Student: A helix of the target presents a tyrosine to our antibody, with two phenylalanines nearby. The target is an HTH La-type RNA-binding domain-containing protein from Brassica, with this sequence: MTVSDFSDIPHLRRLALVSDLSSRIVSQIEYYFSDENLVSDDYLKSLMDNQGWVDVFFIAEFRRIKALTDDIDLILRSMGSSTTVEVQVLRLRKRHGWERWILP

The starting Fv has a heavy chain (HC) and a light chain (LC), each numbered sequentially: VH: QVQLVESGGGVVQPGRSLRLSCAASGFTFSMATMHWVRQAPGKGLEWVALIYVVNGKTYYSDSVKGRFTISRDNSKNTLYLQLKSLRPDDTAVYYCVGTTGSRNVDGEDHWGQGTLVTVSS VL: DIQMTQSPSSLSASIGDRVTITCRASRHIYDKLNWYQHKPGRAPKLLIYEASNLYAGVPSRFSGSGSGTDFTFTISSLQPEDFATYYCQQTSGPGVAFGGGTKVDIK

The predicted pose of the binder on its target:
């Protein structure tokens, strides 16, 4: 479901679905930056700059994120609630321990 | 239409060098991890090297490490492989391959038609 | 480097048969395994990515399963166009490795 599909849902149900969508975005991106994923995800690690930042536009092209939304602003707003991923302007980073994951 | 077009193959003597090129079009080259993969006559596929997108890190198979160098020029949508100290067992068709990460990204998985390198006396 | 042991190296089967090919990794690679089809004179084609996901446009008779070190590729009902060599490919990194390949001959 995308934000543009709200015309088919009652107003209150649409608000609940947007909240659920934000939670799904956060969970998925927190997984990408988790130790469990990063141990074997050379592609995501290859997108990090030397300070661990990843441009949100790369994350937005990930298939599981694309299945949730194509709205960059929604992704960034949603990630504001994350305790494990931090946001700076148009970039995302593992909040703690990002230094470990910079490819040599 | 997506195209990966390899060039620079040929017949060379052992110990010599070649430079392979791969011209890319029809997809976002700058977001793709790029690889070289080769296939010797009568043999299976062998991964040779890769180069990543942002940090430019490179990795090589043990069989070519120290002798081959992979590089890319995103402004020209071109991938390169410098082959040095060539040996007869480097004889193969060399494929250019582009992918967006095989992990969590909707797949770019594009292969060129290959260019033949023959190393013989 | 991760070693990929693919078996069998070749097989013969009839149209309509179920075909099963296996790969074993020398260490745990999670679900980071792809399956390719390669026909002579053509570029290899990705069929299955991340152990079990069907690549776009690939017929549903192809499937993959497994995780960790042991992986299985299945053709549920072999068709004439499936005559090819099949490769597994680990993508856990930092590099890549292919299995030795399985040549499928149709009787």
């Amino acid at each position: 479901m995308t934000v543009s599909d709200f015309s088919d849902i009652p107003h209150l149900r649409r608000l609940a679905l947007v909240s659920d969508l934000s939670s799904r975005i956060v969970s998925q991106i927190e997984y990408y930056f988790s130790d469990e994923n990063l141990v074997s995800d050379d592609y995501l690690k290859s997108l990090m700059d030397n300070q661990g930042w990843v441009d949100v536009f790369f994350i937005a092209e990930f298939r599981r994120i694309k299945a949730l939304t194509d709205d960059i602003d929604l992704i960034l707003r949603s990630m504001g609630s994350s305790t494990t991923v931090e946001v700076q302007v148009l970039r995302l980073r593992k909040r703690h321990g990002w230094e470990r994951w910079i490819l040599p | 239409q997506v195209q990966l077009v390899e060039s620079g193959g040929g017949v060379v003597q052992p110990g010599r060098s070649l430079r392979l090129s791969c011209a890319a079009s029809g997809f976002t080259f700058s977001m793709a991890t790029m690889h070289w993969v080769r296939q010797a006559p009568g043999k299976g596929l062998e991964w040779v090297a890769l180069i990543y997108v942002v940090n430019g890190k490179t990795y090589y198979s043990d069989s070519v490490k120290g002798r081959f160098t992979i590089s890319r020029d995103n402004s020209k949508n071109t991938l390169y492989l410098q082959l040095k100290s060539l040996r007869p067992d480097d004889t193969a068709v060399y494929y250019c391959v582009g992918t967006t990460g095989s992990r969590n990204v909707d797949g770019e998985d594009h292969w060129g038609q290959g260019t033949l390198v023959t190393v013989s006396s | 480097d991760i070693q990929m042991t693919q078996s069998p190296s070749s097989l013969s089967a009839s149209i309509g048969d179920r075909v099963t090919i296996t790969c074993r990794a020398s260490r745990h690679i999670y679900d980071k395994l792809n399956w390719y089809q390669h026909k002579p004179g053509r570029a290899p084609k990705l069929l299955i990515y991340e152990a079990s996901n069907l690549y776009a446009g690939v017929p549903s008779r192809f499937s993959g399963s497994g995780s960790g070190t042991d992986f299985t590729f299945t053709i549920s009902s072999l068709q004439p166009e499936d005559f090819a060599t099949y490769y597994c490919q680990q993508t856990s990194g930092p590099g890549v490795a292919f299995g030795g390949g399985t040549k499928v001959d149709i009787k």

How does it meet that tyrosine?

Tutor: The tyrosine is target Y43, which hydrogen-bonds to the backbone of HC M31 and lies against HC V105. CDR-H2 covers target L47 and F58, while CDR-H3 reaches D41, F62 and R63. All structures and outcomes here are computed predictions, not laboratory measurements.

Student: What does HC V54S/T100Y/V105D do?

Tutor: It is expected to hurt. HC V54 in CDR-H2 rests on target L47 and F58, and in CDR-H3, V105 meets Y43 and F62 while T100 skims Y43. The variant has no reliable placement, but putting polar groups on two hydrophobic patches is a plausible cost.

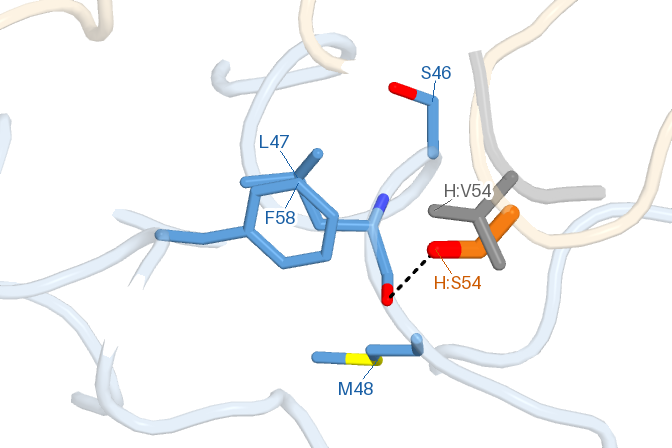
HC V54S near target L47 and F58, with the old side chain gray, the new one orange and target residues blue. Throughout, dashed lines are the polar contacts of just the one model drawn; a bond that most other predictions lack is treated as absent in the text.

Student: And HC V53Y with LC Y49E?

Tutor: The modelled interaction gets much weaker. HC V53 also sits against target L47 and F58, where a tyrosine may be too bulky. LC Y49 is a framework residue with no lasting target contact. The new arrangement is uncertain, so crowding is only a guess.

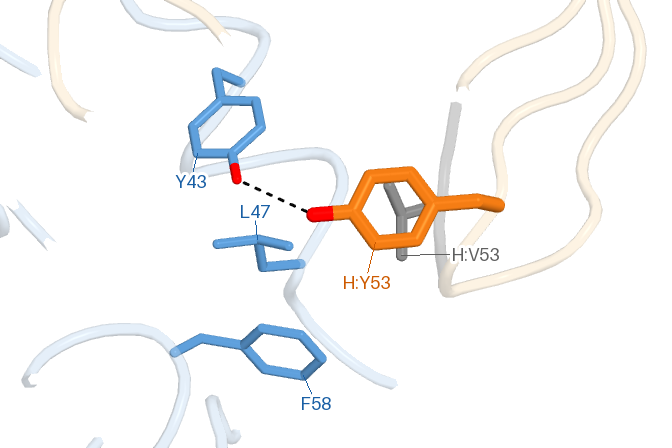
HC V53Y beside target Y43, L47 and F58.

Student: How about HC V54F/V105W/D106Q?

Tutor: That is predicted to bind far more weakly, with no dependable structure. Large rings replace two valines already touching the target, and glutamine gives up the charge behind the salt bridge from HC D106 to target R63. Crowding and lost charge could both matter.

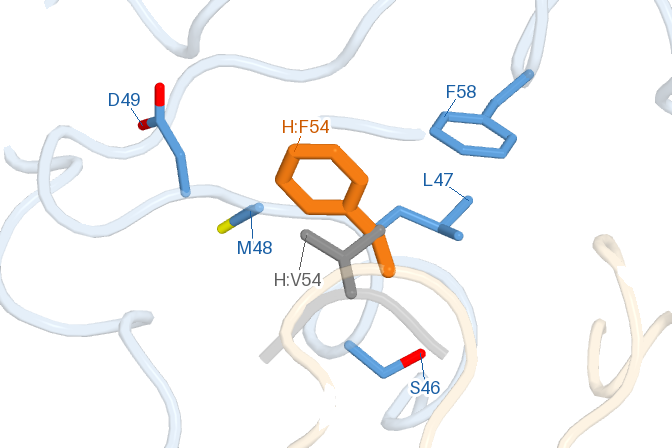
HC V54F near target L47, D49 and F58.

Student: What happens with HC Y52R/N104K?

Tutor: It is expected to hurt a great deal. HC Y52 lies against target S46 and L103. HC N104 fits against Y32 and F62, with hydrogen bonds to D41 and the R63 backbone. A long, positive lysine may suit that spot poorly, though the variant cannot be placed well enough to tell.

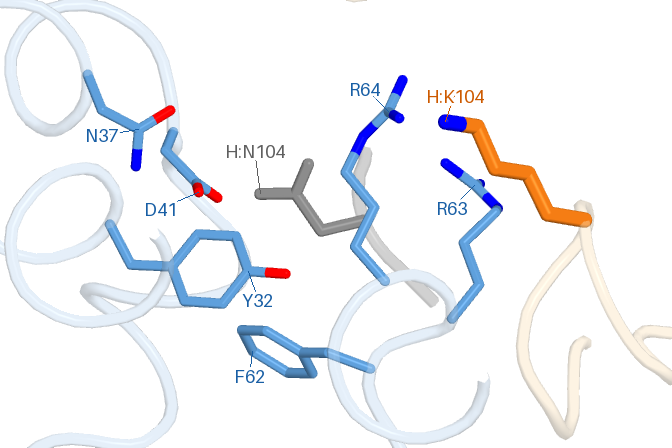
HC N104K, laid onto the earlier design's pose, among target Y32, D41, F62 and R63.

Student: What about HC Y52F/D106N?

Tutor: The modelled interaction gets weaker. Phenylalanine keeps the ring that meets target S46 and L103 but drops the hydroxyl, and asparagine cannot form the salt bridge to R63. I suspect the charge, but these replacements come together and their contacts are unresolved.

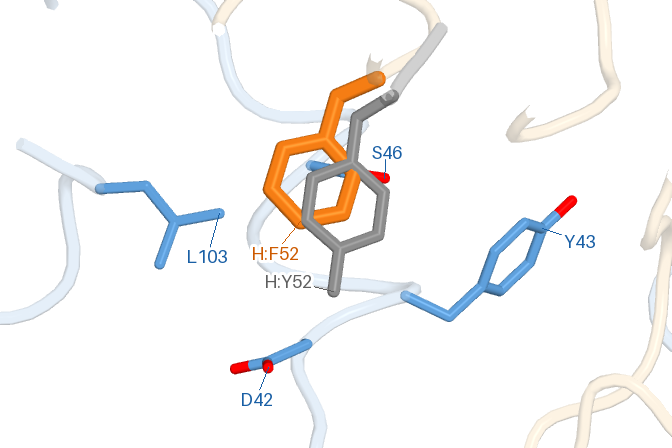
HC Y52F near target Y43, S46 and L103.

Student: And HC G101E with LC P94R?

Tutor: This pair is predicted to bind more weakly. HC G101 just brushes target Y43, and LC P94 in CDR-L3 makes no stable contact. Glycine and proline both shape loops, so their loss may disturb the fit, though no trustworthy structure shows how.

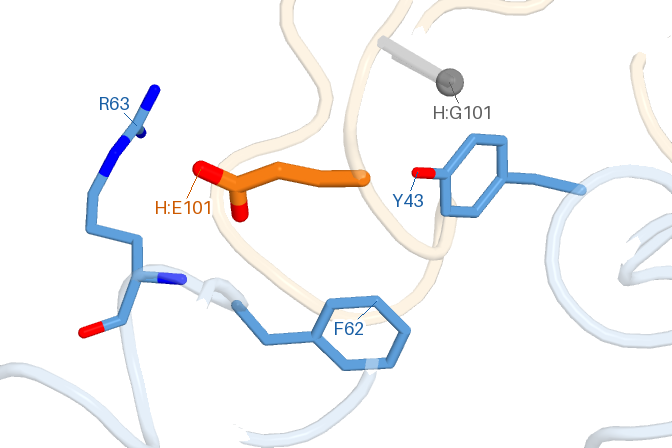
HC G101E near target Y43, F62 and R63.

Student: What of HC G101L with LC Y49K?

Tutor: It is expected to hurt badly, and the binder's placement is again unclear. Leucine adds bulk where glycine passes close to target Y43, perhaps more than the loop has room for. The LC position has no regular contact to lose.

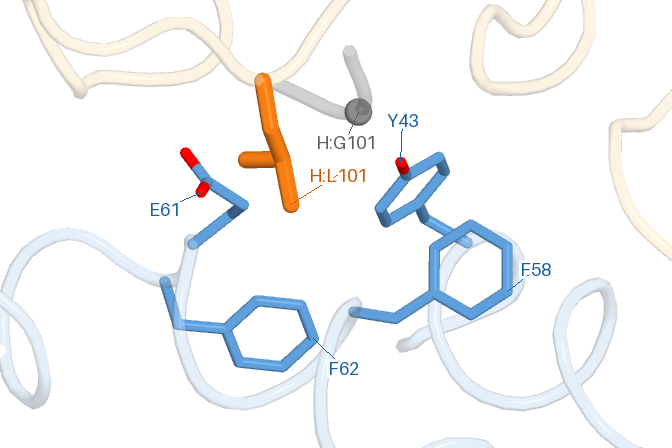
HC G101L, laid onto the earlier design's pose, near target Y43, F58 and F62.

Student: And HC S30R with LC Y49K?

Tutor: The modelled interaction gets stronger, and this becomes the best design so far. In CDR-H1, S30 makes no consistent contact and R30 only grazes target F58, while LC K49 stays clear of the target. These contacts do not explain the gain. Since LC Y49K is tolerated here, HC G101L looks the likelier problem in the previous step.

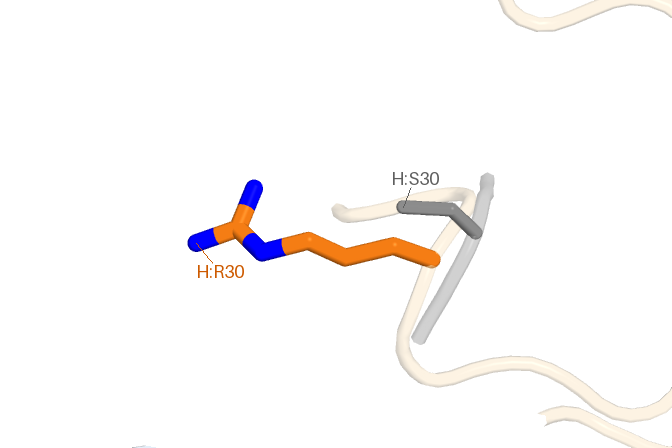
HC S30R, with no target residue close enough to be drawn.

Student: From that design, what does HC Y59M/G101M do?

Tutor: It is predicted to bind more weakly. HC Y59 in CDR-H2 hydrogen-bonds to the backbone of target P104, and methionine has no hydroxyl to do that. HC M101 also loses the glycine's light touch on Y43. Neither methionine finds a lasting contact in return.

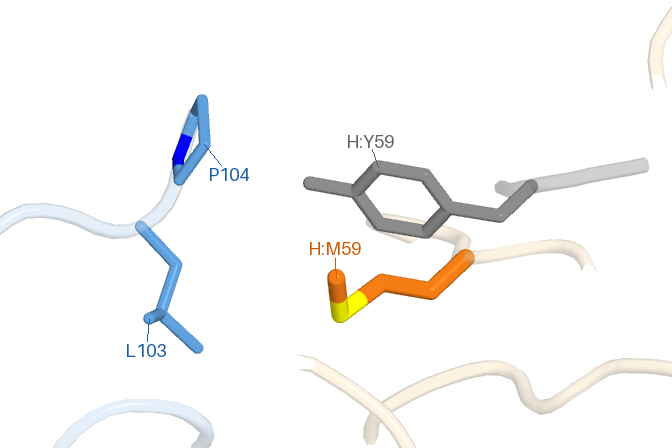
HC Y59M near target L103 and P104.

Student: And HC Y59P/D106E?

Tutor: This is expected to hurt. The bond to target P104 goes, as does one from HC N55 to the M48 backbone, perhaps because proline distorts CDR-H2. HC D106 only grazes R63 in the best design so far, and glutamate does no more despite its longer reach.

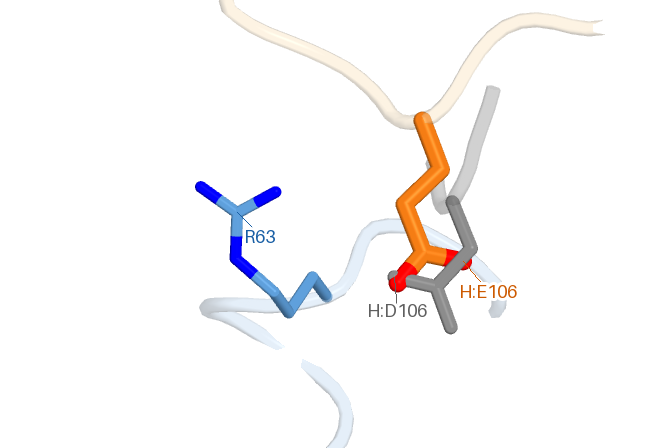
HC D106E beside target R63.

Student: How does HC T33H/Y52Q fare?

Tutor: Predicted binding is about the same, so neither replacement is kept. Histidine turns a faint contact with target S46 into a hydrogen bond, while glutamine mostly lets go of S46 and leaves L103. HC R30 gains a salt bridge to E61, but HC N55 and K57 lose their bonds to the target backbone. The changes seem to cancel.

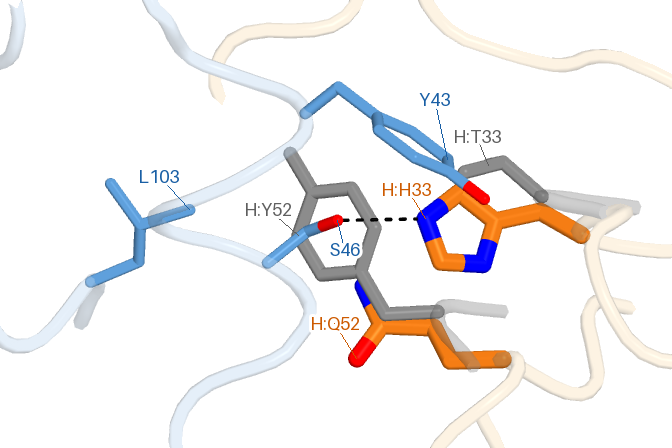
HC T33H/Y52Q near target Y43, S46 and L103.

Student: What about HC V53P/N55R?

Tutor: It is predicted to bind much more tightly and becomes the best design so far. Proline lies against target S46 and L47, where valine meets L47 and F58. HC R55 keeps the asparagine's contact with D49, an acid that suits its charge, and bonds to the L103 backbone instead of M48. HC R30 now rests on F58 and forms a salt bridge with D55.

HC K57 and Y59 lose their bonds to the target backbone, so those appear dispensable. Proline may settle the loop while arginine supplies reach, but neither can be credited alone.

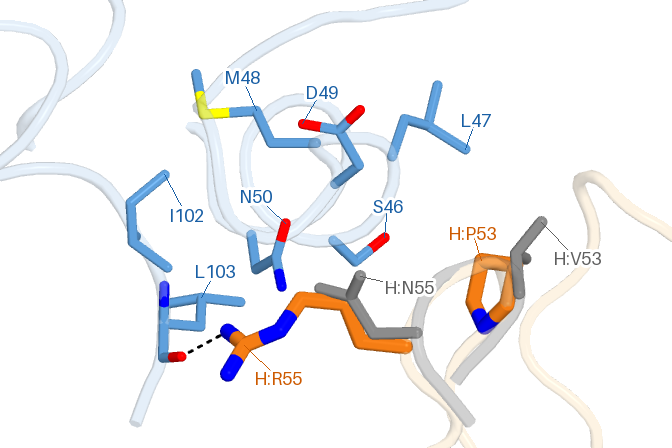
HC V53P/N55R near target S46, L47, D49 and L103.

Student: And HC R30Y/S102P on that design?

Tutor: The modelled interaction gets weaker. Tyrosine still covers target F58 but cannot keep the salt bridge to D55. Proline trades the serine's hydrogen bond to D41 for a backbone bond to R63, and HC P53 comes away from S46 and L47. New contacts elsewhere apparently do not compensate.

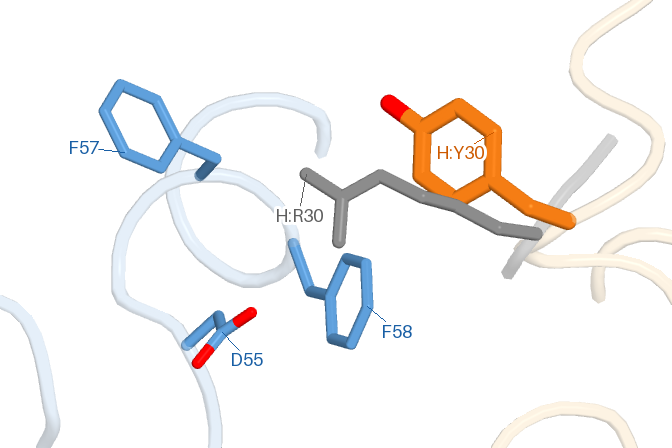
HC R30Y near target D55, F57 and F58.

Student: What does HC M31A/Y52I do?

Tutor: It is expected to make little difference, and it is not carried forward. Alanine keeps the backbone bond to target Y43 and the contact with F58, but loses E61 and F62. Isoleucine meets S46 as tyrosine does, and HC R55 picks up M48 and I102. Either the large side chains are unnecessary or losses and gains offset each other.

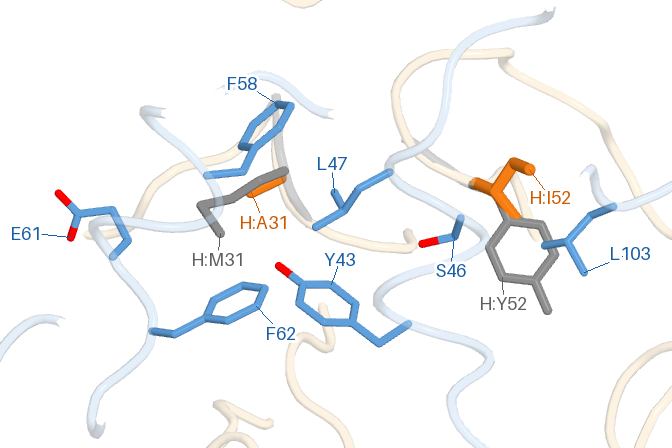
HC M31A/Y52I near target Y43, S46, F58, E61 and F62.

Student: And HC R55V/S102Y?

Tutor: That is predicted to bind more weakly. Valine touches target D49 and N50, but has no charge and loses the bond to the L103 backbone. Tyrosine gives up the serine's bond to D41 and finds no firm substitute. Both polar losses are plausible causes.

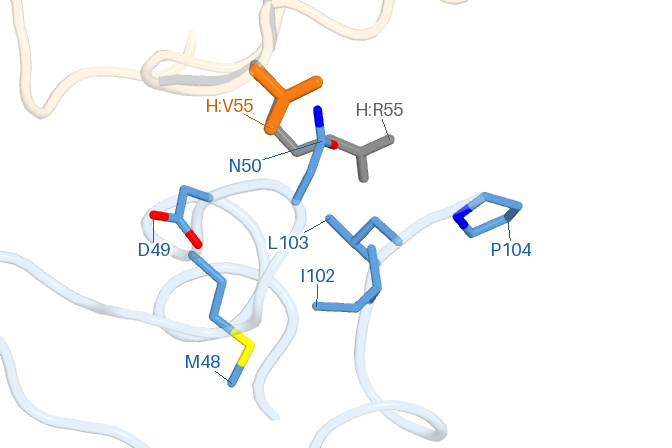
HC R55V near target D49, N50 and L103.

Student: What about HC T33I/Y52I/K57I?

Tutor: It is expected to help, and all three are kept. HC I33 sits against target Y43 and S46, which threonine only skims. HC I52 maintains contact with S46, while I57 touches L103 and P104 lightly, where lysine leans on P104. HC R55 also gains N50, and HC D106 gains R64. Better filling beside Y43 is a reasonable explanation, though no variant isolates it.

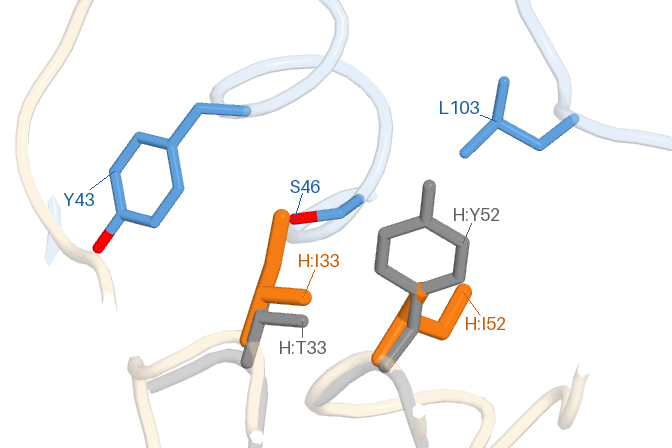
HC T33I/Y52I near target Y43, S46 and L103.

Student: Which design comes out best overall?

Tutor: The one carrying HC S30R/T33I/Y52I/V53P/N55R/K57I and LC Y49K. It has a confidently modelled interface and is predicted to bind far more tightly than the start. Its sequence is: VH: QVQLVESGGGVVQPGRSLRLSCAASGFTFRMAIMHWVRQAPGKGLEWVALIIPVRGITYYSDSVKGRFTISRDNSKNTLYLQLKSLRPDDTAVYYCVGTTGSRNVDGEDHWGQGTLVTVSS VL: DIQMTQSPSSLSASIGDRVTITCRASRHIYDKLNWYQHKPGRAPKLLIKEASNLYAGVPSRFSGSGSGTDFTFTISSLQPEDFATYYCQQTSGPGVAFGGGTKVDIK

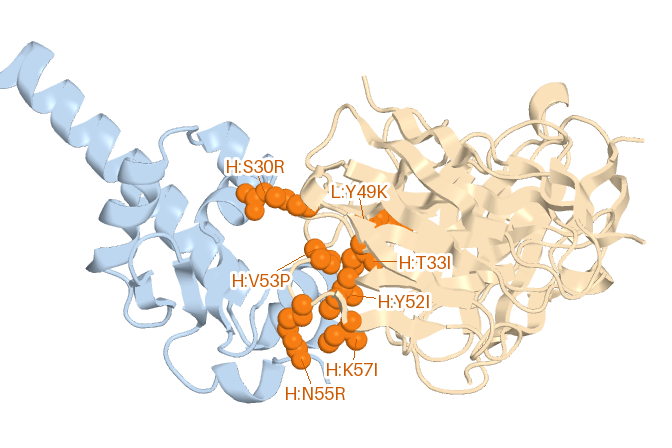
The final complex, with the target pale blue, the binder pale orange and side chains that differ from the start as orange spheres.

Student: So what does this target want from a binder?

Tutor: The predictions favor modestly sized hydrophobic side chains over target Y43, S46, L47 and F58, supplied by HC I33, I52, P53 and V54, with the HC M31 backbone bonded to Y43. Around that patch they favor matched polar groups: HC R30 at target D55, HC R55 by D49, N50 and the L103 backbone, HC S102 at D41, and HC D106 at R63 and R64. HC R103 adds hydrogen bonds to target Y31 and N37, and LC K32 adds one to the S40 backbone.

HC 31 and 52 appear to accept smaller side chains. The predictions lean against aromatic rings at HC 53 and 54, replacing HC G101 or S102, and removing the charge at HC 30, 55 or 106. Since every step combines replacements, these preferences remain inferences.